Reading the interface between a minibinder and a bacterial response regulator

The target, a bacterial two-component system response regulatory protein: MKILFIEDHPLKQAQINKFVVENFSDCQIESKNSYISGLKELIKNHSNYDVLLLDISMPNYDISSEDSGGDWMPLAGKNILKEMYLRDIPTKAIVVTMHGSFDDGTKITELDSELKKEFSDNYIGYVFYSQLNEDWKDKICQLLKTFEK

The starting design, a 92-residue minibinder: GFSEEERERLEEIGIALLKEFARRSPEEEIIRFFNGIAWVARELRRSGKVTEEEARFIVAYLMKRFDVSPEEQEKILSPSPEDEEYFRRMLR

Predicted starting complex, target first:
């Protein structure tokens, strides 16, 4: 099983990487730390991956020379799903978030319902990550189990 | 207005054109939603396959569907000469 993990939070990324590699044999995780780097990898190499782990909140991009718009995207992970939809990228996606609500006032349960409706060909569900408990471990295993060979 | 069936047809036309823009875009360029929607607006006018009212509906639908900011909406509705030249060169 090969996973693409688009996440900018170093500790969250490291903890999830460690747990998944320890609990799924022959699992490989490629990590990208921004919207732009993650999206470029998907456009070029999506066929190399069985599943995408995707944060909603991340830096829009890190390259300034092509920043003609200058604007951050409201929900970077949602925008990745929009781009996948437009490009017919079939990769299955699991959202891994630390937040129950987002800057635009959207709650995670509302976002989950929207993503299931709008991106049903890609979006599987979400995992709420917290350092305060281990509930995310069972949930991420439950969602990843179908991709294990 | 448009009936529900007509709205669905117009929405499908908009999505299909936006996907065509994505397919035509250079692999190394990141597609911004407003760039694709601006191209769709231009293509609808060029093709003549829909009425002006239908074209306005399609563009408005796409701008709402993809959460286009008010600033970017203005650029879509009033493209600069540089924007027009970009689309002419990029999507031949």
């Amino acid at each position: 099983m090969k996973i693409l993990f688009i996440e900018d939070h170093p500790l969250k990324q490291a903890q999830i990487n460690k747990f998944v590699v320890e609990n799924f044999s022959d699992c490989q995780i490629e990590s990208k730390n921004s919207y732009i780097s993650g999206l470029k990898e998907l456009i070029k190499n999506h066929s190399n991956y069985d599943v995408l782990l995707l944060d909603i909140s991340m830096p829009n991009y890190d390259i300034s020379s092509e920043d003609s718009g200058g604007d951050w995207m409201p929900l970077a992970g949602k925008n990745i799903l929009k781009e996948m939809y437009l490009r017919d990228i079939p990769t299955k996606a699991i959202v891994v978030t630390m937040h129950g609500s987002f800057d635009d006032g959207t709650k995670i349960t509302e976002l989950d319902s929207e993503l299931k409706k709008e991106f049903s060909d890609n979006y599987i569900g979400y995992v709420f990550y917290s350092q305060l408990n281990e509930d995310w471990k069972d949930k991420i295993c439950q969602l990843l189990k179908t991709f294990e060979k | 207005g448009f009936s529900e069936e007509e709205r669905e047809r117009l929405e499908e036309i908009g999505i299909a054109l936006l996907k065509e823009f994505a397919r035509r875009s250079p692999e190394e360029e990141i597609i911004r939603f407003f760039n694709g929607i601006a191209w769709v607006a231009r293509e609808l006018r060029r093709s003549g396959k829909v009425t002006e009212e239908e074209a306005r509906f399609i563009v408005a639908y796409l701008m709402k569907r993809f959460d286009v900011s008010p600033e970017e909406q203005e650029k879509i509705l009033s493209p600069s000469p540089e924007d027009e030249e970009y689309f002419r060169r990029m999507l031949r």

The site lay mostly on target helices. The binder's first helix met the target's Tyr85, Leu86 and Asp88, and the following loop reached target Ile36, Leu39, Lys40, Ile43 and Arg87. Binder Phe33 and Phe66 rested on target Lys82 and Leu86, with salt bridges nearby. All structures were models, and their effects on binding were computed rather than measured. Mutations below always refer to the binder.

1. The first candidate combined Leu18Val, Lys19Asp, Arg32Glu and Arg65Lys. Leu18 had packed on target Leu86, while Lys19 lay against target Tyr85 and Leu86 and paired with Asp88. Arg65 had bridged to target Glu118, and Arg32 had no regular partner. Computed binding fell sharply, and no reliable pose emerged. One plausible cause was replacing attraction to Asp88 with repulsion.

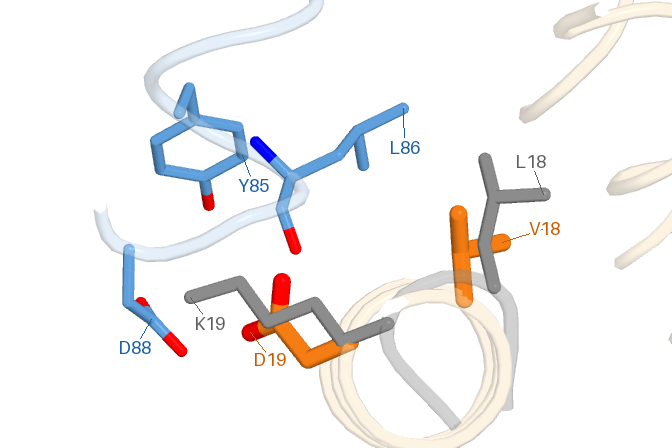
Lys19Asp and Leu18Val are overlaid on the earlier pose near target Tyr85, Leu86 and Asp88, with old side chains gray, new ones orange and target residues blue. The close-ups each come from a single predicted structure, whose polar contacts are dashed; some don't hold up in repeat predictions, and the text doesn't count them.

2. Leu18Pro, Glu28Asp and Phe66Trp came next. Leu18 and Phe66 had both covered target Leu86, Phe66 also met target Lys82, and Glu28 only grazed target Lys40. The candidate ranked far below the start and could not be placed with confidence. Proline may have disrupted the first helix, or tryptophan may have crowded the interface.

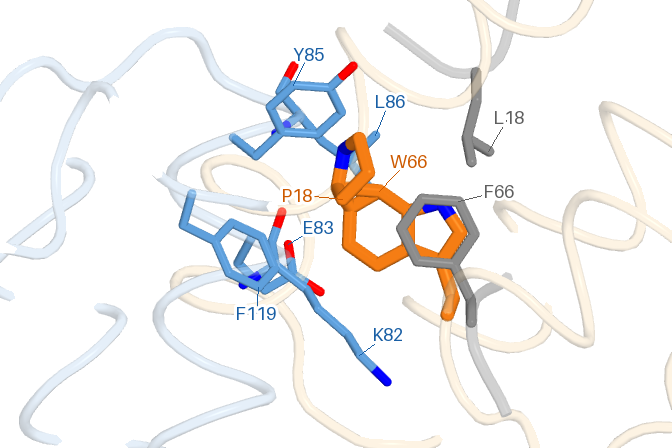
Phe66Trp and Leu18Pro are overlaid on the earlier pose beside target Lys82, Tyr85 and Leu86.

3. This candidate carried Glu29Leu, Phe34Pro, Glu71Asp and Glu72Asn. Glu29 had brushed target Arg87, binder Glu71 sat near the like-charged target Asp71, and the other two made no steady contact. The set was predicted to strengthen binding greatly, giving a new best design so far. In a shifted pose, Leu29 packed on target Leu39, and the loop backbone formed hydrogen bonds to target Arg87 and Glu83. Binder Ile30 left target Ile36 and Leu39, and the like-charge contact disappeared. The new backbone bonds and the relieved repulsion may both have helped, but no single mutation could be credited.

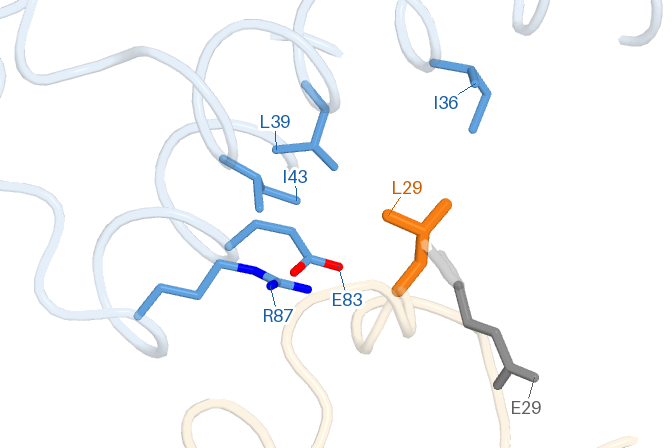
Glu29Leu is shown near target Leu39 and Arg87, with the old binder overlaid on the new pose.

4. Ile30Ala, Arg32Asn, Arg46Lys and Ala60Glu were tried together. Ile30 had packed on target Leu86 and bonded through its backbone to target Glu83, Arg32 lay on target Met73, and the others were away from the interface. Computed binding went down. The pose moved, and Ala30 kept the bond to Glu83 but lost Leu86, while Asn32 merely skimmed target Tyr35. Lost packing may have outweighed the polar contacts gained elsewhere.

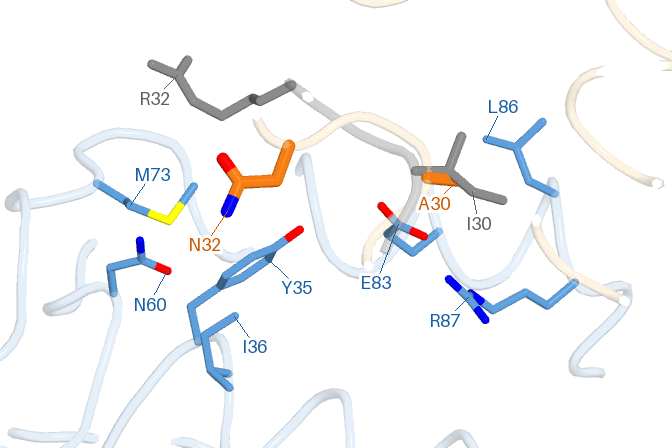
Arg32Asn and Ile30Ala appear with target Tyr35, Met73, Glu83 and Leu86.

5. The mutations were Lys19Arg, Pro26Ala and Leu29Trp. Lys19 had engaged target Tyr85, Leu86 and Asp88, the Pro26 backbone bonded to target Arg87, and Leu29 touched target Leu39. The result was far inferior by the score. Arg19 kept the old contacts and added a hydrogen bond to the Tyr85 backbone, but Ala26 and Trp29 had no stable partners. The loop's bonds to Arg87 and Glu83 vanished as the pose shifted, making the loop the likelier source of trouble.

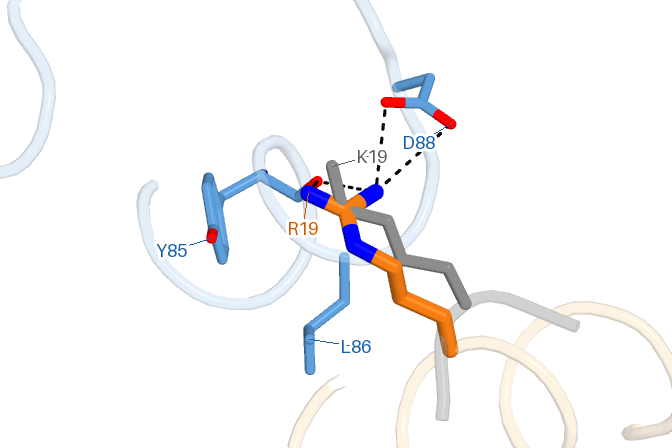
Lys19Arg is shown against target Tyr85, Leu86 and Asp88.

6. Ile15Trp, Ile31Met and Phe66Ile altered hydrophobic contacts. Ile15 had rested on target Tyr85, and Phe66 on target Lys82 and Leu86. Ile31 had packed on target Asn79, Lys82 and Glu83, with a backbone bond to the last. These changes were predicted to be very damaging, and the pose became uncertain. All the replacements were nonpolar, which suggested that shape mattered as well as hydrophobicity.

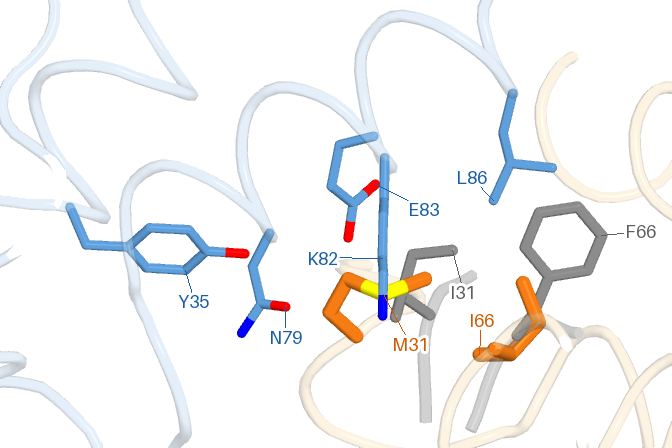
Ile31Met and Phe66Ile appear among target Asn79, Lys82, Glu83 and Leu86.

7. Lys19Arg was paired with Ile30Glu, Arg32Ile and Asp67Glu. On the target, Lys19 had met Tyr85, Leu86 and Asp88, Ile30 met Glu83 and Leu86, Arg32 met Met73, and Asp67 bridged to Lys82. The candidate ranked much lower. In an altered pose, Arg19 kept its partners, Ile32 found Lys82 and Leu86, and Glu67 added a bridge to target Lys78 but approached target Glu114. Glu30 hardly touched the target, perhaps because its charge was unwelcome beside Glu83.

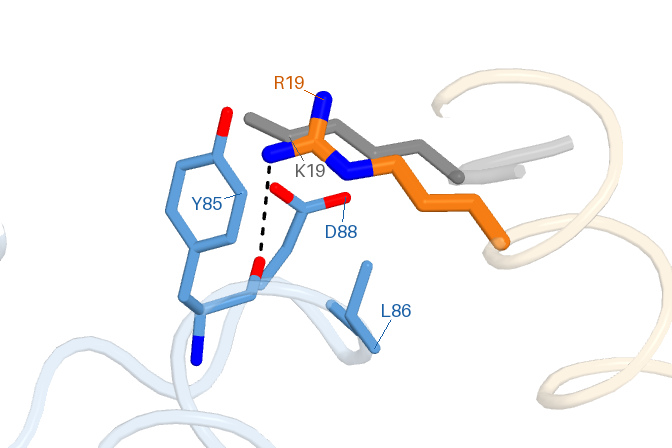
Target Tyr85, Leu86 and Asp88 are drawn beside Lys19Arg.

8. Lys19Met, Arg32Gln and Arg65Tyr each removed a positive charge. Lys19 had paired with target Asp88, Arg32 packed on target Met73, and the Arg65 backbone bonded to target Lys82. Predicted binding dropped steeply, with no trustworthy pose. Methionine could not make the salt bridge to Asp88, which was one possible explanation.

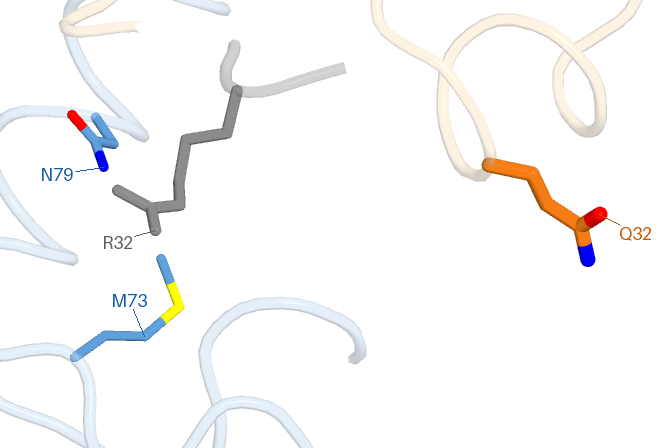
Arg32Gln is overlaid on the earlier pose near target Met73 and Asn79.

9. Ile30Pro was made alone, at a residue that had packed on target Leu86 and bonded through its backbone to target Glu83. It was predicted to be advantageous and became part of the best design so far. The pose shifted, placing Pro30 on target Tyr35, Ile36 and Leu39 and bringing binder Ile31 onto Leu86. Backbone bonds to target Arg87 now came from binder residues 27 and 29 instead of 26 and 28. Proline restricts backbone rotation, so it probably held the loop in a suitable shape while its ring covered nonpolar surface.

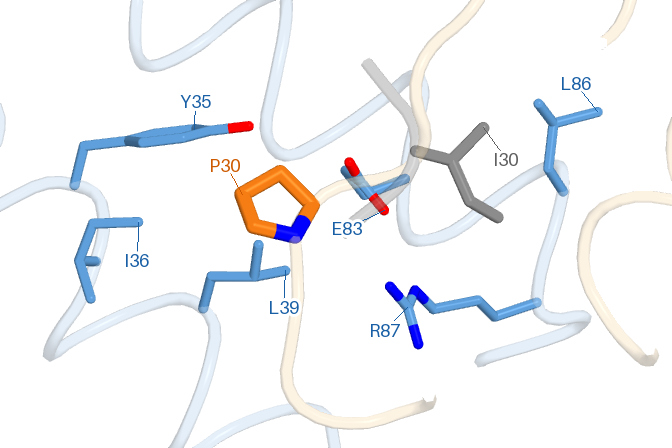
Ile30Pro is shown with target Tyr35, Ile36, Leu39, Glu83 and Leu86.

10. Glu4Lys, Arg24Lys, Glu28Asp and Lys75Phe followed. Of the old residues, only Glu28 had reached the target, lightly touching Lys40. Computed binding was essentially unchanged, and the mutations were not kept. Asp28 made the same glancing contact and the others made none, although binder Glu27 lost its bond to target Arg87. These positions seemed too peripheral to matter much.

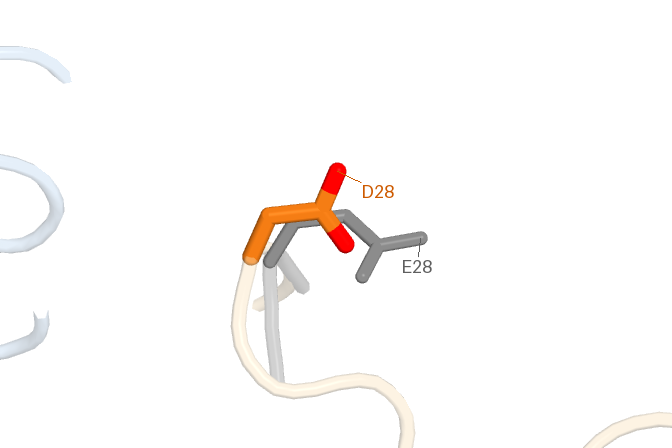
Glu28Asp is shown with no target residue close enough to draw.

11. Glu28Trp, Pro30His and Ile31Arg all lay in the loop. Glu28 had skimmed target Lys40, and Pro30 covered target Tyr35, Ile36 and Leu39. Ile31 had packed on target Glu83, Leu86 and Arg87, its backbone bonded to Glu83. The combination was predicted to weaken binding severely. Trp28 found no partner, His30 met Ile36 and Glu83, and Arg31 scarcely reached the target. The loop also lost its bonds to Arg87, suggesting that the larger side chains had unseated it.

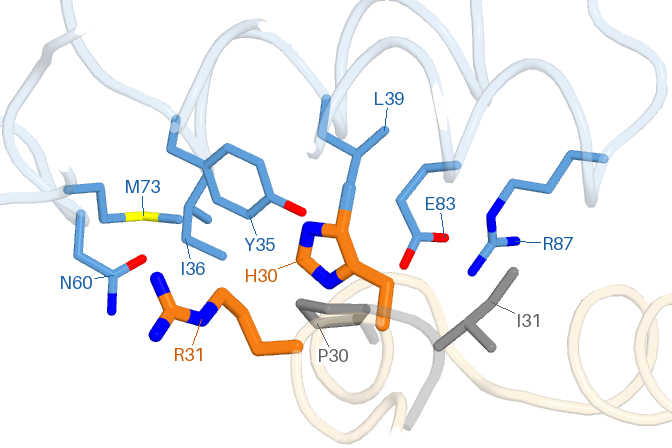
Pro30His and Ile31Arg appear with target Ile36, Leu39, Glu83 and Arg87.

12. This candidate contained Lys19Glu, Ala22Arg and Arg65Val. Lys19 had paired with target Asp88, and Ala22 sat on target Leu86. Arg65 now packed against and hydrogen-bonded to target Tyr85 and Glu118, also forming a salt bridge with the latter. The candidate ranked far lower and had no dependable pose. Giving up the salt bridges, or forcing a long charged side chain against Leu86, could have been responsible.

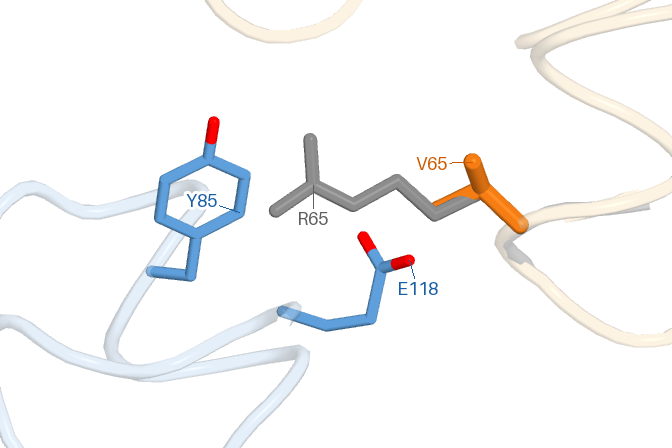
Arg65Val is overlaid on the earlier pose beside target Tyr85 and Glu118.

13. Glu28Asp, Leu29Glu and Tyr61Phe were introduced together. Glu28 had grazed target Lys40, the Leu29 backbone bonded to target Arg87, and Tyr61 had no lasting contact. Computed binding went up, making this the best design so far. Asp28 and Glu29 kept the same contacts, Phe61 made none, and binder Arg65 lost its hydrogen bond to target Tyr85. The contacts did not explain the gain, though they suggested that position 29 now worked through its backbone and could do without leucine.

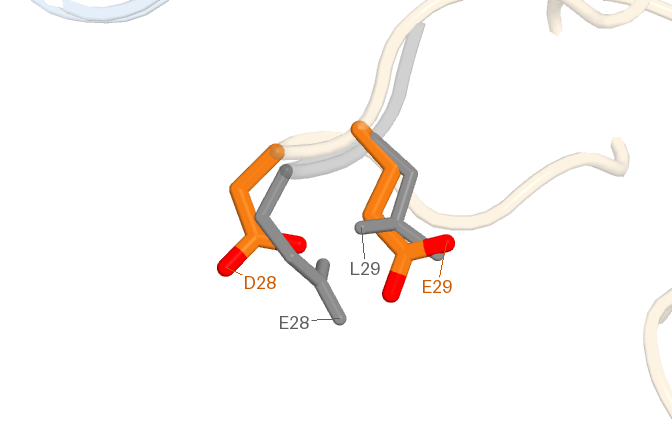
Leu29Glu and Glu28Asp are shown with no target residue within drawing range.

14. The next set was Pro30Asn, Arg65His and Asp67Lys. On the target, Pro30 had packed on Ile36 and Leu39, Arg65 lay along Tyr85, Glu118 and Phe119, and Asp67 bridged to Lys78 and Lys82. It was far inferior by the score, and the models gave no convincing pose. A lysine facing the target's lysines was a likely liability, as were losing the proline and the Arg65 salt bridge.

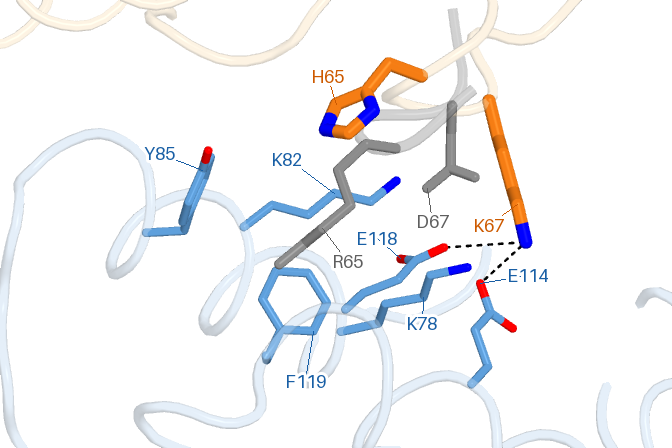
Asp67Lys and Arg65His appear with target Lys78, Lys82, Tyr85 and Glu118.

15. Ile31Phe came with Glu43Gln, Pro81Asp and Leu91Arg. Only Ile31 had made steady contact, with target Glu83, Leu86 and Arg87. Computed binding went down a long way. Phe31 retained Leu86 and the backbone bond to Glu83, but no longer packed on Glu83 or Arg87. A flat ring may have fitted less well than branched isoleucine, although the remote mutations could also have affected the fold.

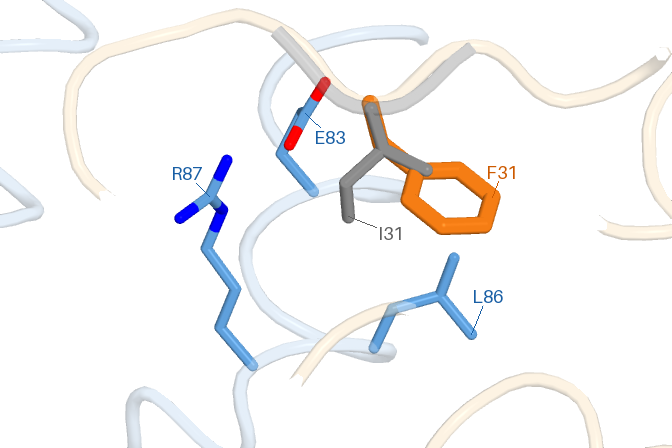
Ile31Phe is shown against target Glu83, Leu86 and Arg87.

16. Gly1Ser, Pro30Ile and Arg46Lys were combined. Pro30 had rested on target Ile36 and Leu39, and the other two lay outside the interface. This was predicted to weaken binding greatly. Ile30 touched the same residues, so contacts alone did not account for the drop. Loss of proline's backbone restraint was a reasonable inference, in keeping with candidate 9.

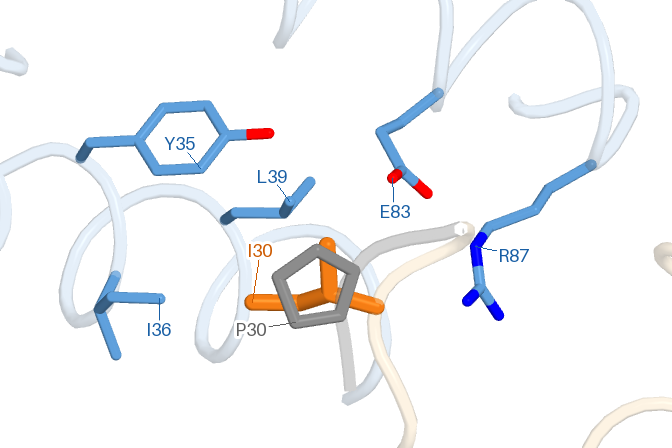
Pro30Ile appears with target Tyr35, Ile36 and Leu39.

17. Pro30Arg, on its own, replaced the ring that had packed on target Ile36 and Leu39. The candidate ranked far lower. Arg30 left both residues and lay on target Tyr35. A flexible, charged side chain apparently supplied neither the restraint nor the compact nonpolar surface of proline.

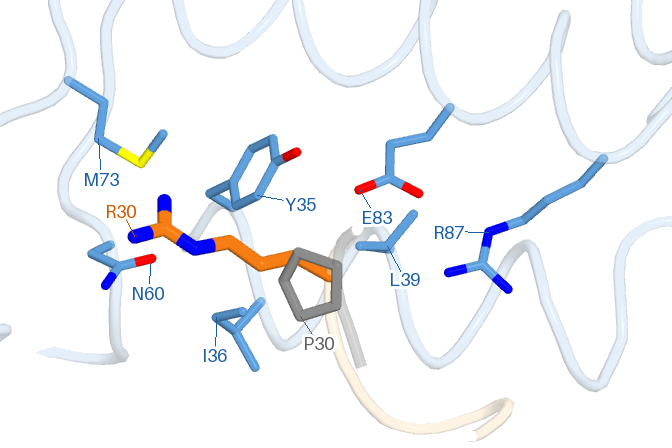
Pro30Arg is drawn near target Tyr35, Ile36 and Leu39.

The best design overall was candidate 13: GFSEEERERLEEIGIALLKEFARRSPEDEPIRFPNGIAWVARELRRSGKVTEEEARFIVAFLMKRFDVSPDNQEKILSPSPEDEEYFRRMLR

It ranked far above the start and had a confidently predicted interface. Its net mutations were Glu28Asp, Ile30Pro, Phe34Pro, Tyr61Phe, Glu71Asp and Glu72Asn, since position 29 had returned to glutamate.

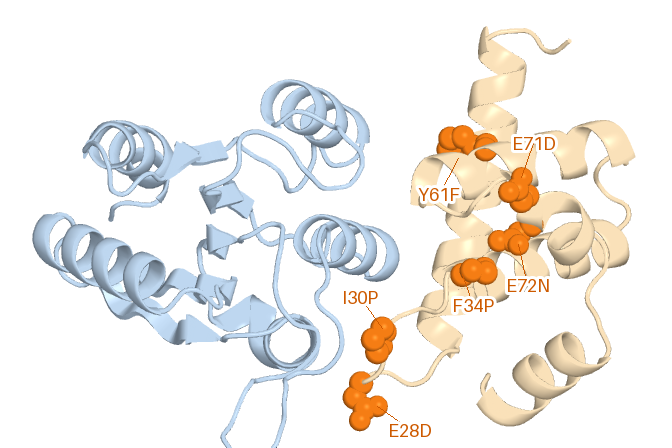
The final complex shows the target in pale blue and the binder in pale orange, with side chains that differ from the start as orange spheres.

For this target, the predictions favored a nonpolar cover over Tyr85 and Leu86, supplied by binder Ile15, Leu18, Ala22, Ile31, Phe33 and Phe66. They also favored a restrained loop, with Pro30 on target Ile36 and Leu39 and backbone hydrogen bonds from binder positions 27 and 29 to target Arg87 and from 31 to target Glu83. Around this core, the preferred designs had positive side chains at binder positions 19 and 65, facing target Asp88 and Glu118, and a negative one at 67, facing target Lys78 and Lys82.

The predictions argued against replacing Pro30, putting bulky or charged residues at binder position 31, reshaping the nonpolar core, and removing or reversing those charges. The case for proline was the firmest, because only position 30 was mutated in isolation.